Reshaping a minibinder against an E. coli kinase domain

The target, a protein kinase domain-containing protein from Escherichia coli: MEEQHGNYFIKRIQLIGRGAFGFVEHVKVYNLNKGECGDYARKVLAPEKPELLAQIEQFRRRFKREVVYQSHCVHSNIVPIYLCDLFAENPWFIMDKAECDLEHEITNNLLTTDQKISIVKMVLDGVAHIHAKGYLHRDIKPFNVLRFSDGTYKVSDFGLGFVE

The starting binder, 64 residues long: EEDEDFFSTKEILEELLKFLLENKDEFIKGKIKVYKIEPKDPKEKKKSFLSYKILKFMQRLLAK

Structure prediction before any mutation:
């Protein structure tokens, strides 16, 4: 059950989350000699509702723009993109697997005020970098701010929000 | 010239952070109202949109 993409094999493990425009799934990535590179998240453009499918070319263009803009922004508070296929039937890209999103932490009251202030500072540092690269900021919402195991928060989703 | 070439989001972001820090309790209590007003001056539209988006994020994160 492995997909080949260039020098890599990708194995789907499980669904992480789904929204209107697609889903995020846990994958394992292997190099050509079958050495495991690790566990990652893959974001897939896959709308299900007919009204969204009727506009699929518009969403493919926005998804491509997201990948291009995000890959140009190399910063500690911006989620890096490692691999993508923009021409697949369902376009996708691969990124680090986050521990959770900020919306989850807000909804479950898991953050102190001091932690929230620290997160704002990290998000604003990421947004500043996006703007310095000449891109306009995107839809900054807690669903698009991801927590990673090193305690950093990173901005993702430069175009399409998968979760409403 | 100066409107486009000298526009810096860094200054606006720093002012927004300062506003958050000076009004932390008001954010927590949900007393900060964030409105989307479209300025008549196109040059101010970009600044207003940025401020709106960031303030909405701060409001969502801080308010109980």
């Amino acid at each position: 059950m492995e997909e080949q993409h260039g020098n890599y094999f990708i194995k789907r493990i499980q669904l992480i989350g789904r929204g209107a425009f697609g889903f995020v799934e846990h994958v394992k990535v292997y190099n050509l000699n079958k050495g495991e590179c690790g566990d990652y998240a893959r974001k897939v453009l896959a709308p299900e509702k007919p009204e969204l499918l009727a506009q699929i070319e518009q969403f493919r263009r926005r998804f491509k723009r997201e990948v291009v803009y995000q890959s140009h922004c190399v910063h500690s508070n911006i989620v890096p993109i490692y691999l993508c296929d923009l021409f697949a039937e369902n376009p996708w890209f691969i990124m680090d697997k986050a521990e959770c999103d900020l919306e989850h932490e807000i909804t479950n009251n898991l953050l102190t005020t001091d932690q929230k202030i620290s997160i704002v500072k990290m998000v604003l540092d990421g947004v500043a970098h996006i703007h310095a690269k000449g891109y306009l900021h995107r839809d900054i919402k807690p669903f698009n701010v991801l927590r990673f195991s090193d305690g950093t928060y990173k901005v993702s989703d430069f175009g399409l929000g998968f979760v409403e | 010239e100066e409107d486009e070439d000298f526009f810096s989001t860094k200054e606006i972001l720093e002012e927004l952070l300062k506003f958050l820090l000076e009004n932390k309790d008001e954010f927590i209590k949900g007393k900060i109202k964030v409105y989307k007003i479209e300025p008549k001056d196109p040059k101010e539209k970009k600044k207003s949109f940025l401020s709106y988006k960031i303030l909405k994020f701060m409001q969502r994160l801080l308010a109980k």

The site was a largely helical face of the target running from L102 to A132, together with the H137 to P142 loop and the strand residue V145. The binder met it mainly with its second and third helices. All structures and binding changes here were computed, and none was observed in an experiment.

Each design was built on the template, the best design up to that point, and compared with it. Mutations are always in the binder. Residues numbered up to 64 are the binder's, and those above 100 are the target's.

The first design, F49L/I54W/L61D, ranked far worse. In the template, F49 lay against H137, I54 against L124, and L61 among L102, I106, K116 and I119. The mutant could not be placed reliably on the target. Burying aspartate among those hydrocarbon side chains would be costly, though the bulky tryptophan may also have mattered.

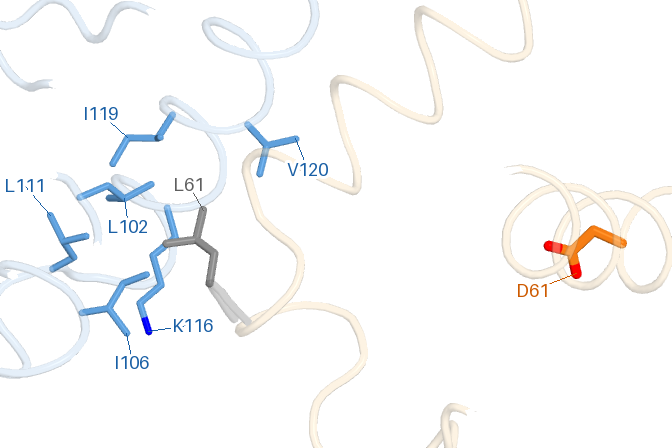
L61D laid onto the template's pose near L102, I106, K116 and I119, with the old side chain gray, the new one orange and target residues blue. In every panel, a dashed line is a polar contact in that particular model; the discussion ignores those that don't recur across predictions.

T9Y/L50Q/L62D brought a large predicted loss, again without a trustworthy pose. T9 had hydrogen-bonded to H131, L50 had rested on the same histidine, and L62 had leaned on K116. Making both leucines polar plausibly cost packing.

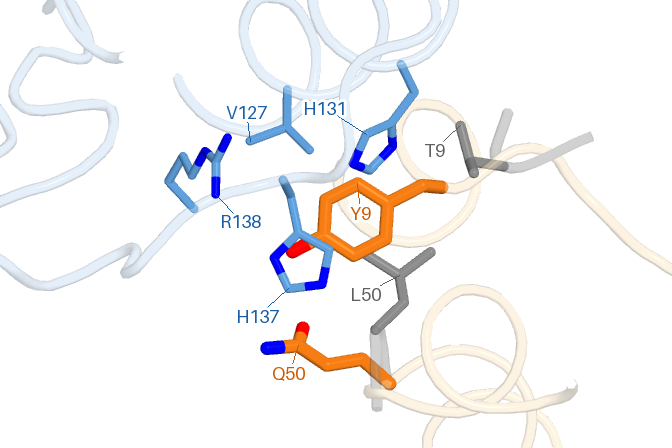
T9Y and L50Q laid onto the template's pose beside H131, V127 and H137.

With F49Y/M58T, predicted affinity was much lower and the binding mode uncertain. F49 gained only a hydroxyl, while M58, on the third helix, had covered V120. Threonine is shorter and less suited to helices, making it a reasonable but unproven suspect.

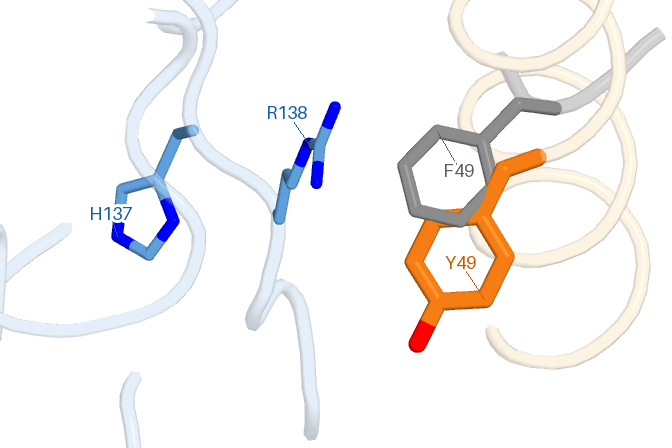
F49Y beside H137 and R138.

I54L/R60N/K64T also ranked far worse, with no dependable pose. R60 had formed a salt bridge with E103 and lain along I106 and P142, and asparagine has neither the charge nor the reach to do the same. Leucine also changed the shape facing L124, whereas K64 had only grazed N109.

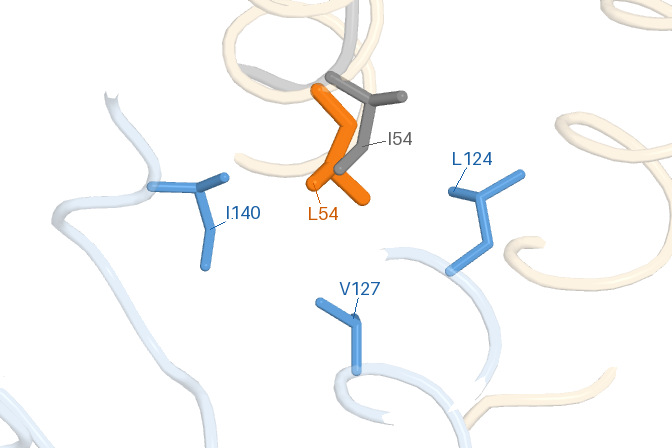
I54L near L124, V127 and I140.

The modelled interface deteriorated sharply with T9H/I54Y, and no convincing pose emerged. Histidine replaced the threonine bonded to H131, and tyrosine put a large ring where isoleucine had fitted against L124. Crowding at position 54 was one possible cause.

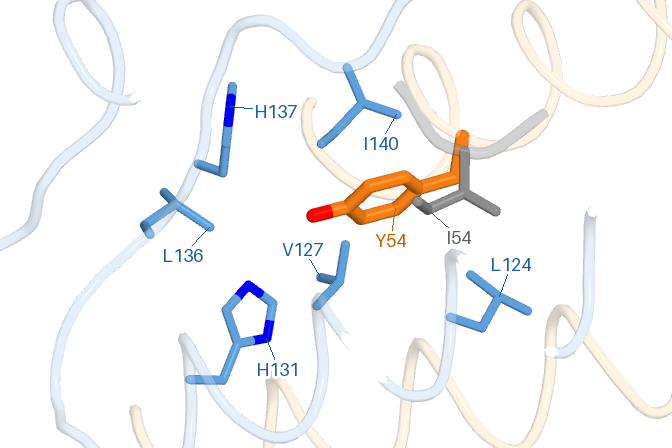
I54Y near L124, V127, H131 and I140.

F49D/L62M gave a predicted gain and became the template. M62, near the end of the third helix, kept the contact with K116 and also reached I117, as a long, flexible, nonpolar side chain can. D49 no longer held H137, and K53 lost its salt bridge with D139, so neither interaction seemed essential. The added methionine packing may explain the gain, but the two mutations were not tested separately.

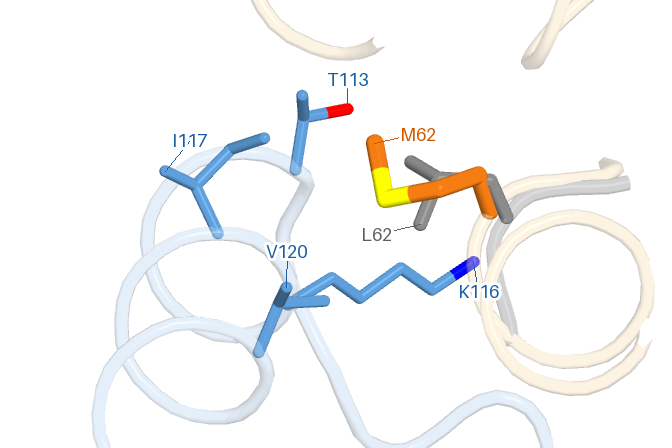
L62M beside T113, K116, I117 and V120.

I54M/K64Q ranked worse. M54 touched both L124 and I140, M58 picked up L124, and Q64, previously free of the target as a lysine, brushed T113. These added contacts did not explain the loss.

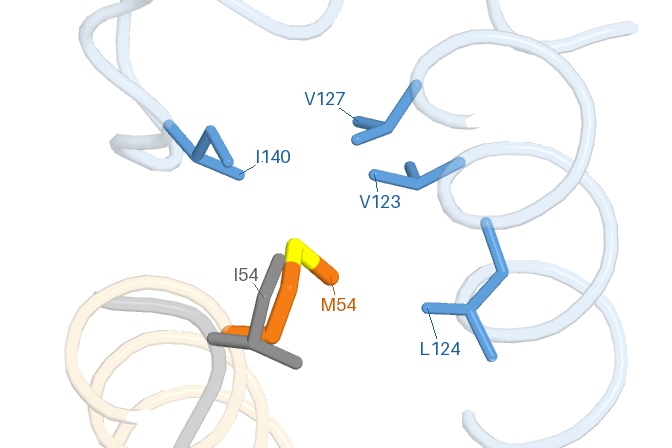
I54M among V123, L124, V127 and I140.

Predicted affinity was higher for L17Y/K18Q, and both mutations were carried forward. On the second helix, L17 had rested only on K121, whereas tyrosine spread across I117, V120, K121 and L124. A broad ring suits such a surface of aliphatic side chains and a lysine's hydrocarbon stem. Position 18 made no lasting contact before or after, so the tyrosine was the likelier contributor.

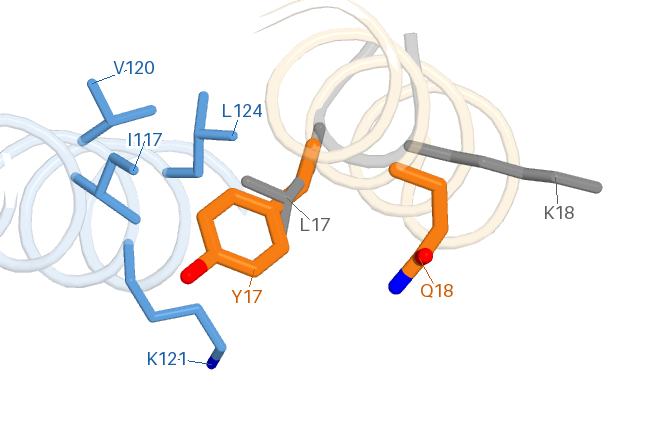
L17Y and K18Q opposite I117, V120, K121 and L124.

T9H/S48A/S51K ranked better and became the next template. In the binder's loop, H9 gave up threonine's hydrogen bond and only skimmed H131, while positions 48 and 51 stayed clear of the target. The contacts offered no explanation, although alanine and lysine favor helices more than serine does and might have steadied the third helix. Since H9 was tolerated here, suspicion for the earlier T9H/I54Y loss shifted toward the tyrosine.

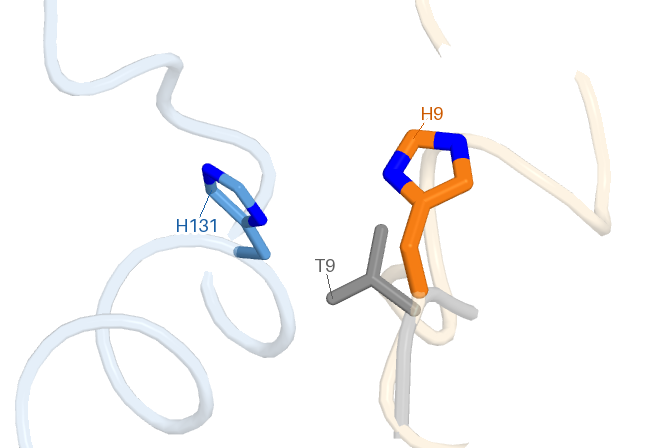
T9H next to H131.

K53R/I54M/K64Q left the ranking about the same, and the template stayed. R53 settled against R138, which lysine had only grazed. M54 touched L124 and I140, as I54 did in this template, and position 64 remained free. F6 and H9 gained packing on H131, but Y17 lost V120, so the shifts may have cancelled out.

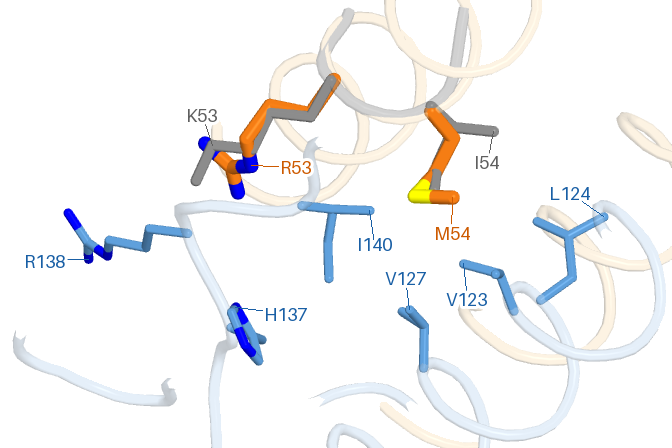
I54M and K53R near L124, V127, R138 and I140.

D5Q/L13I/F57V produced a large predicted loss. F57, on the third helix, had filled a pocket lined by L102, V123, I140, P142 and V145, and valine reached only I140. I13 kept V127 and A128 and added L124, while position 5 stayed off the target. The emptied pocket was the most likely cause.

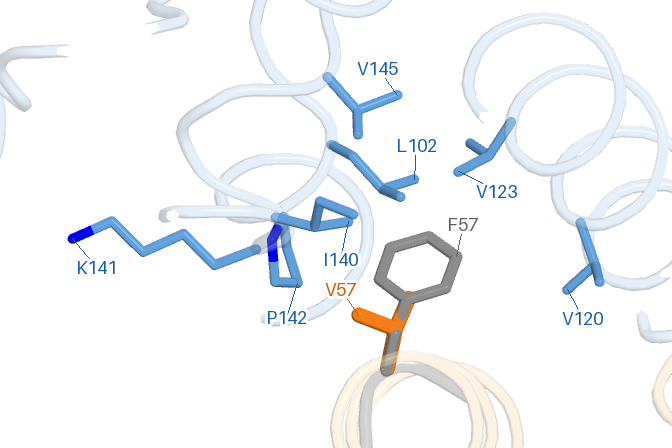
F57V at the pocket around L102, V123, I140, P142 and V145.

I54E/F57H ranked far worse and yielded no reliable pose. Glutamate brought a charge to the position facing L124 and I140, and histidine offered a smaller, more polar ring to the F57 pocket. Either could have disrupted this nonpolar region.

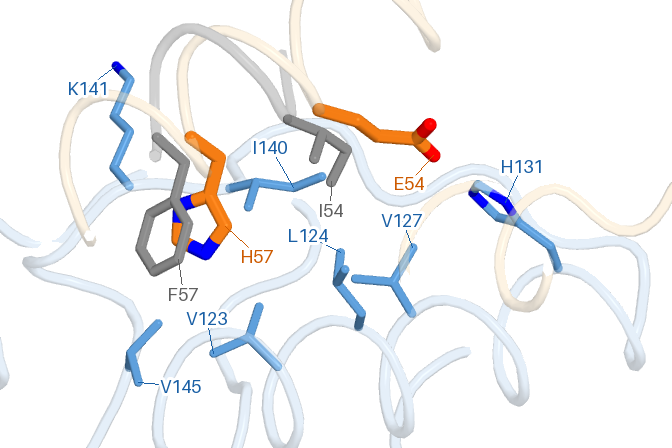
F57H and I54E laid onto the template's pose near V123, L124, I140 and V145.

For K53E/M62Q, predicted affinity was lower. E53 engaged more than lysine had, lying on R138 and I140 and hydrogen-bonding to the backbone of D139 and I140, and K24 gained a salt bridge with D114. However, Q62 lost I117 and scarcely met K116, while I54 lost I140 and L61 lost I119. The new polar contacts apparently did not repay the lost packing.

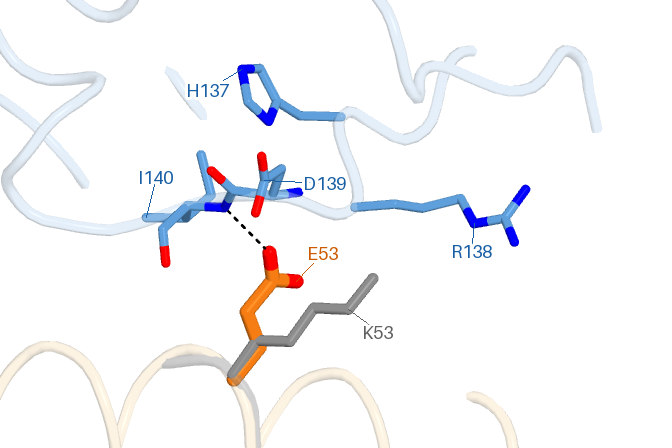
K53E beside H137, R138, D139 and I140.

The modelled interface deteriorated severely with S8F/M62E, leaving the pose unresolved. S8 had been a loop residue with no stable target contact, while M62 had covered K116 and I117. Glutamate might seem a natural partner for K116, but the result fitted a preference for nonpolar packing there. An effect of F8 could not be excluded.

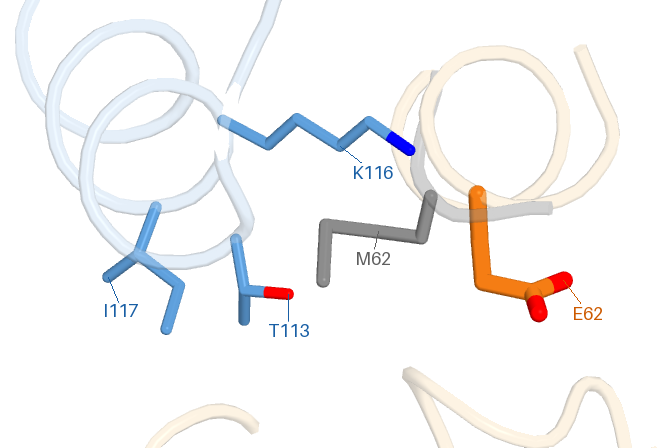
M62E near T113, K116 and I117.

Y17F/L61Q ranked far worse, with no credible placement on the target. Position 17 lost only a hydroxyl from the ring spanning I117 to L124. Glutamine at 61 was the more drastic change, putting a polar amide where leucine had nestled against L102, I106 and I119.

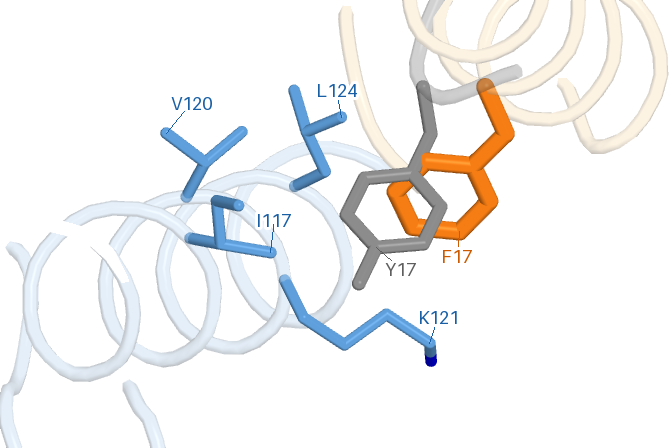
Y17F laid onto the template's pose over I117, V120, K121 and L124.

S8D/Y17K gave a predicted loss. K17 kept L124 and formed a salt bridge with D125, but let go of I117, V120 and K121. The binder's E14 also came close to D125, a pairing of like charges, and D8 made no lasting contact. An exposed salt bridge seemed a poor trade for the ring's coverage.

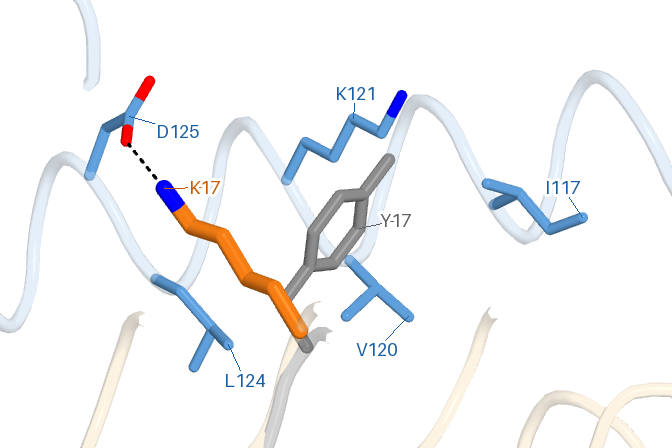
Y17K near I117, V120, K121, L124 and D125.

Predicted affinity was far lower with F57V/M62W. W62 kept K116 and I117 and added both packing and a hydrogen bond with T113, and R60 gained a hydrogen bond to T107. Yet V57 again reached only I140. Two large losses now shared the valine, suggesting that gains at the edge could not make up for a vacant pocket.

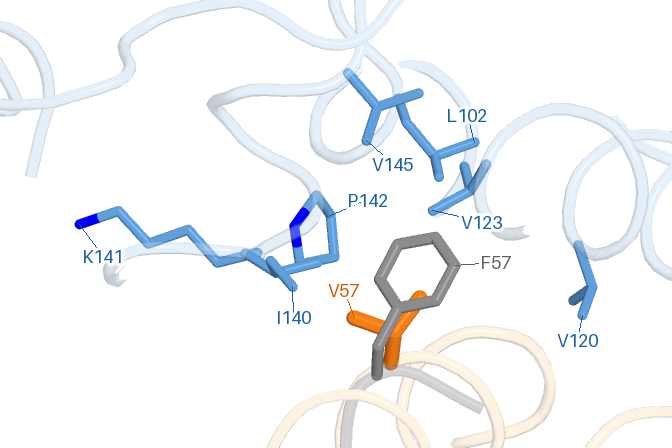
F57V facing L102, V123, I140, P142 and V145.

D5Q/F6Y made no appreciable difference to the ranking and was not kept. On the first helix, Y6 rested on A132, where phenylalanine had only brushed H131 and A132, and Q5 stayed out of contact. This small addition at the rim appeared to count for little.

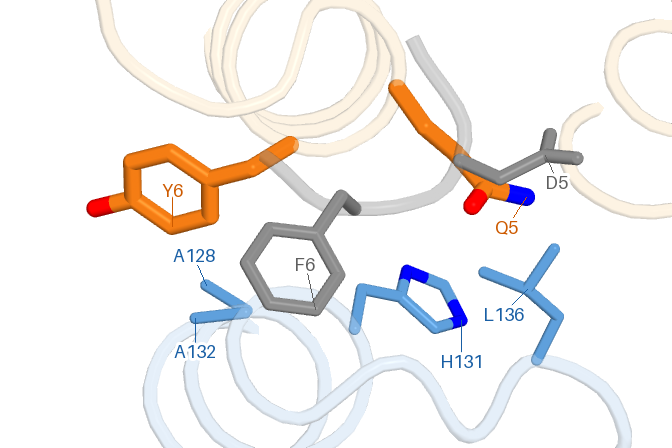
F6Y and D5Q near H131 and A132, with the old binder laid onto the new pose.

S8D/Y17F ranked about level with the template, which was retained. F17 covered I117, V120, K121 and L124 just as tyrosine had, and D8 stayed off the target. Because this design differed from S8D/Y17K only at position 17, it showed the ring was preferred over lysine. The hydroxyl looked dispensable, which also pointed to L61Q as the cause of the Y17F/L61Q loss.

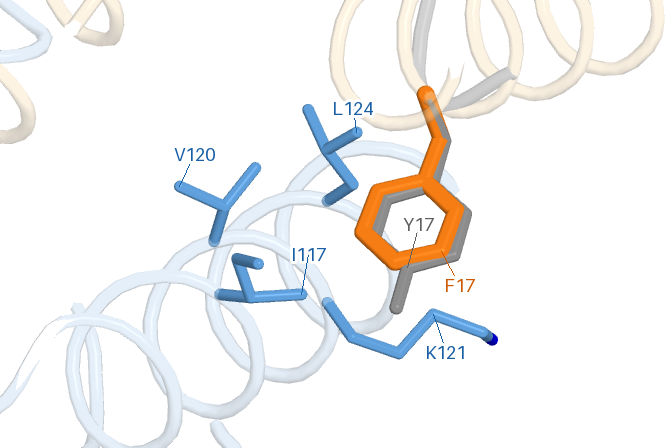
Y17F against I117, V120, K121 and L124.

The best design overall carried T9H/L17Y/K18Q/S48A/F49D/S51K/L62M. It ranked far better than the starting binder and had a confidently modelled interface.

Its sequence: EEDEDFFSHKEILEELYQFLLENKDEFIKGKIKVYKIEPKDPKEKKKADLKYKILKFMQRLMAK

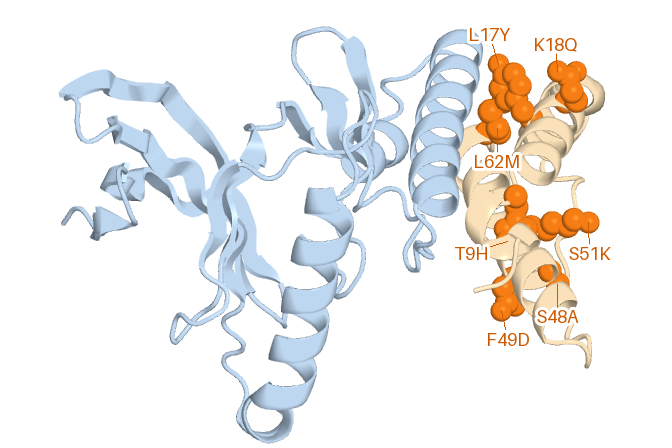
The final complex, with the target pale blue, the binder pale orange and the side chains that differ from the start as orange spheres.

For this target, the predictions favor continuous nonpolar packing from the binder's second and third helices. They favor phenylalanine at 57, in the pocket of L102, V123, I140, P142 and V145, and leucine at 61, against L102, I106 and I119. Position 17 is best served by an aromatic ring, tyrosine or phenylalanine, across I117, V120, K121 and L124. Methionine suits position 62, over K116 and I117. Isoleucine is the safest choice at 54, against L124 and I140, where methionine appeared in one neutral design and one that ranked worse.

L13, L20, K24, L50, M58 and R60, with its salt bridge to E103, complete the modelled interface and are sensible to keep, though their individual contributions were not established. The predictions argue against shrinking 57, putting polar or charged side chains at 57, 61 or 62, and placing a large ring or a charge at 54, with the caveat that these mutations all came in combinations. They also give little reason to trade nonpolar coverage for a new salt bridge or hydrogen bond at the rim.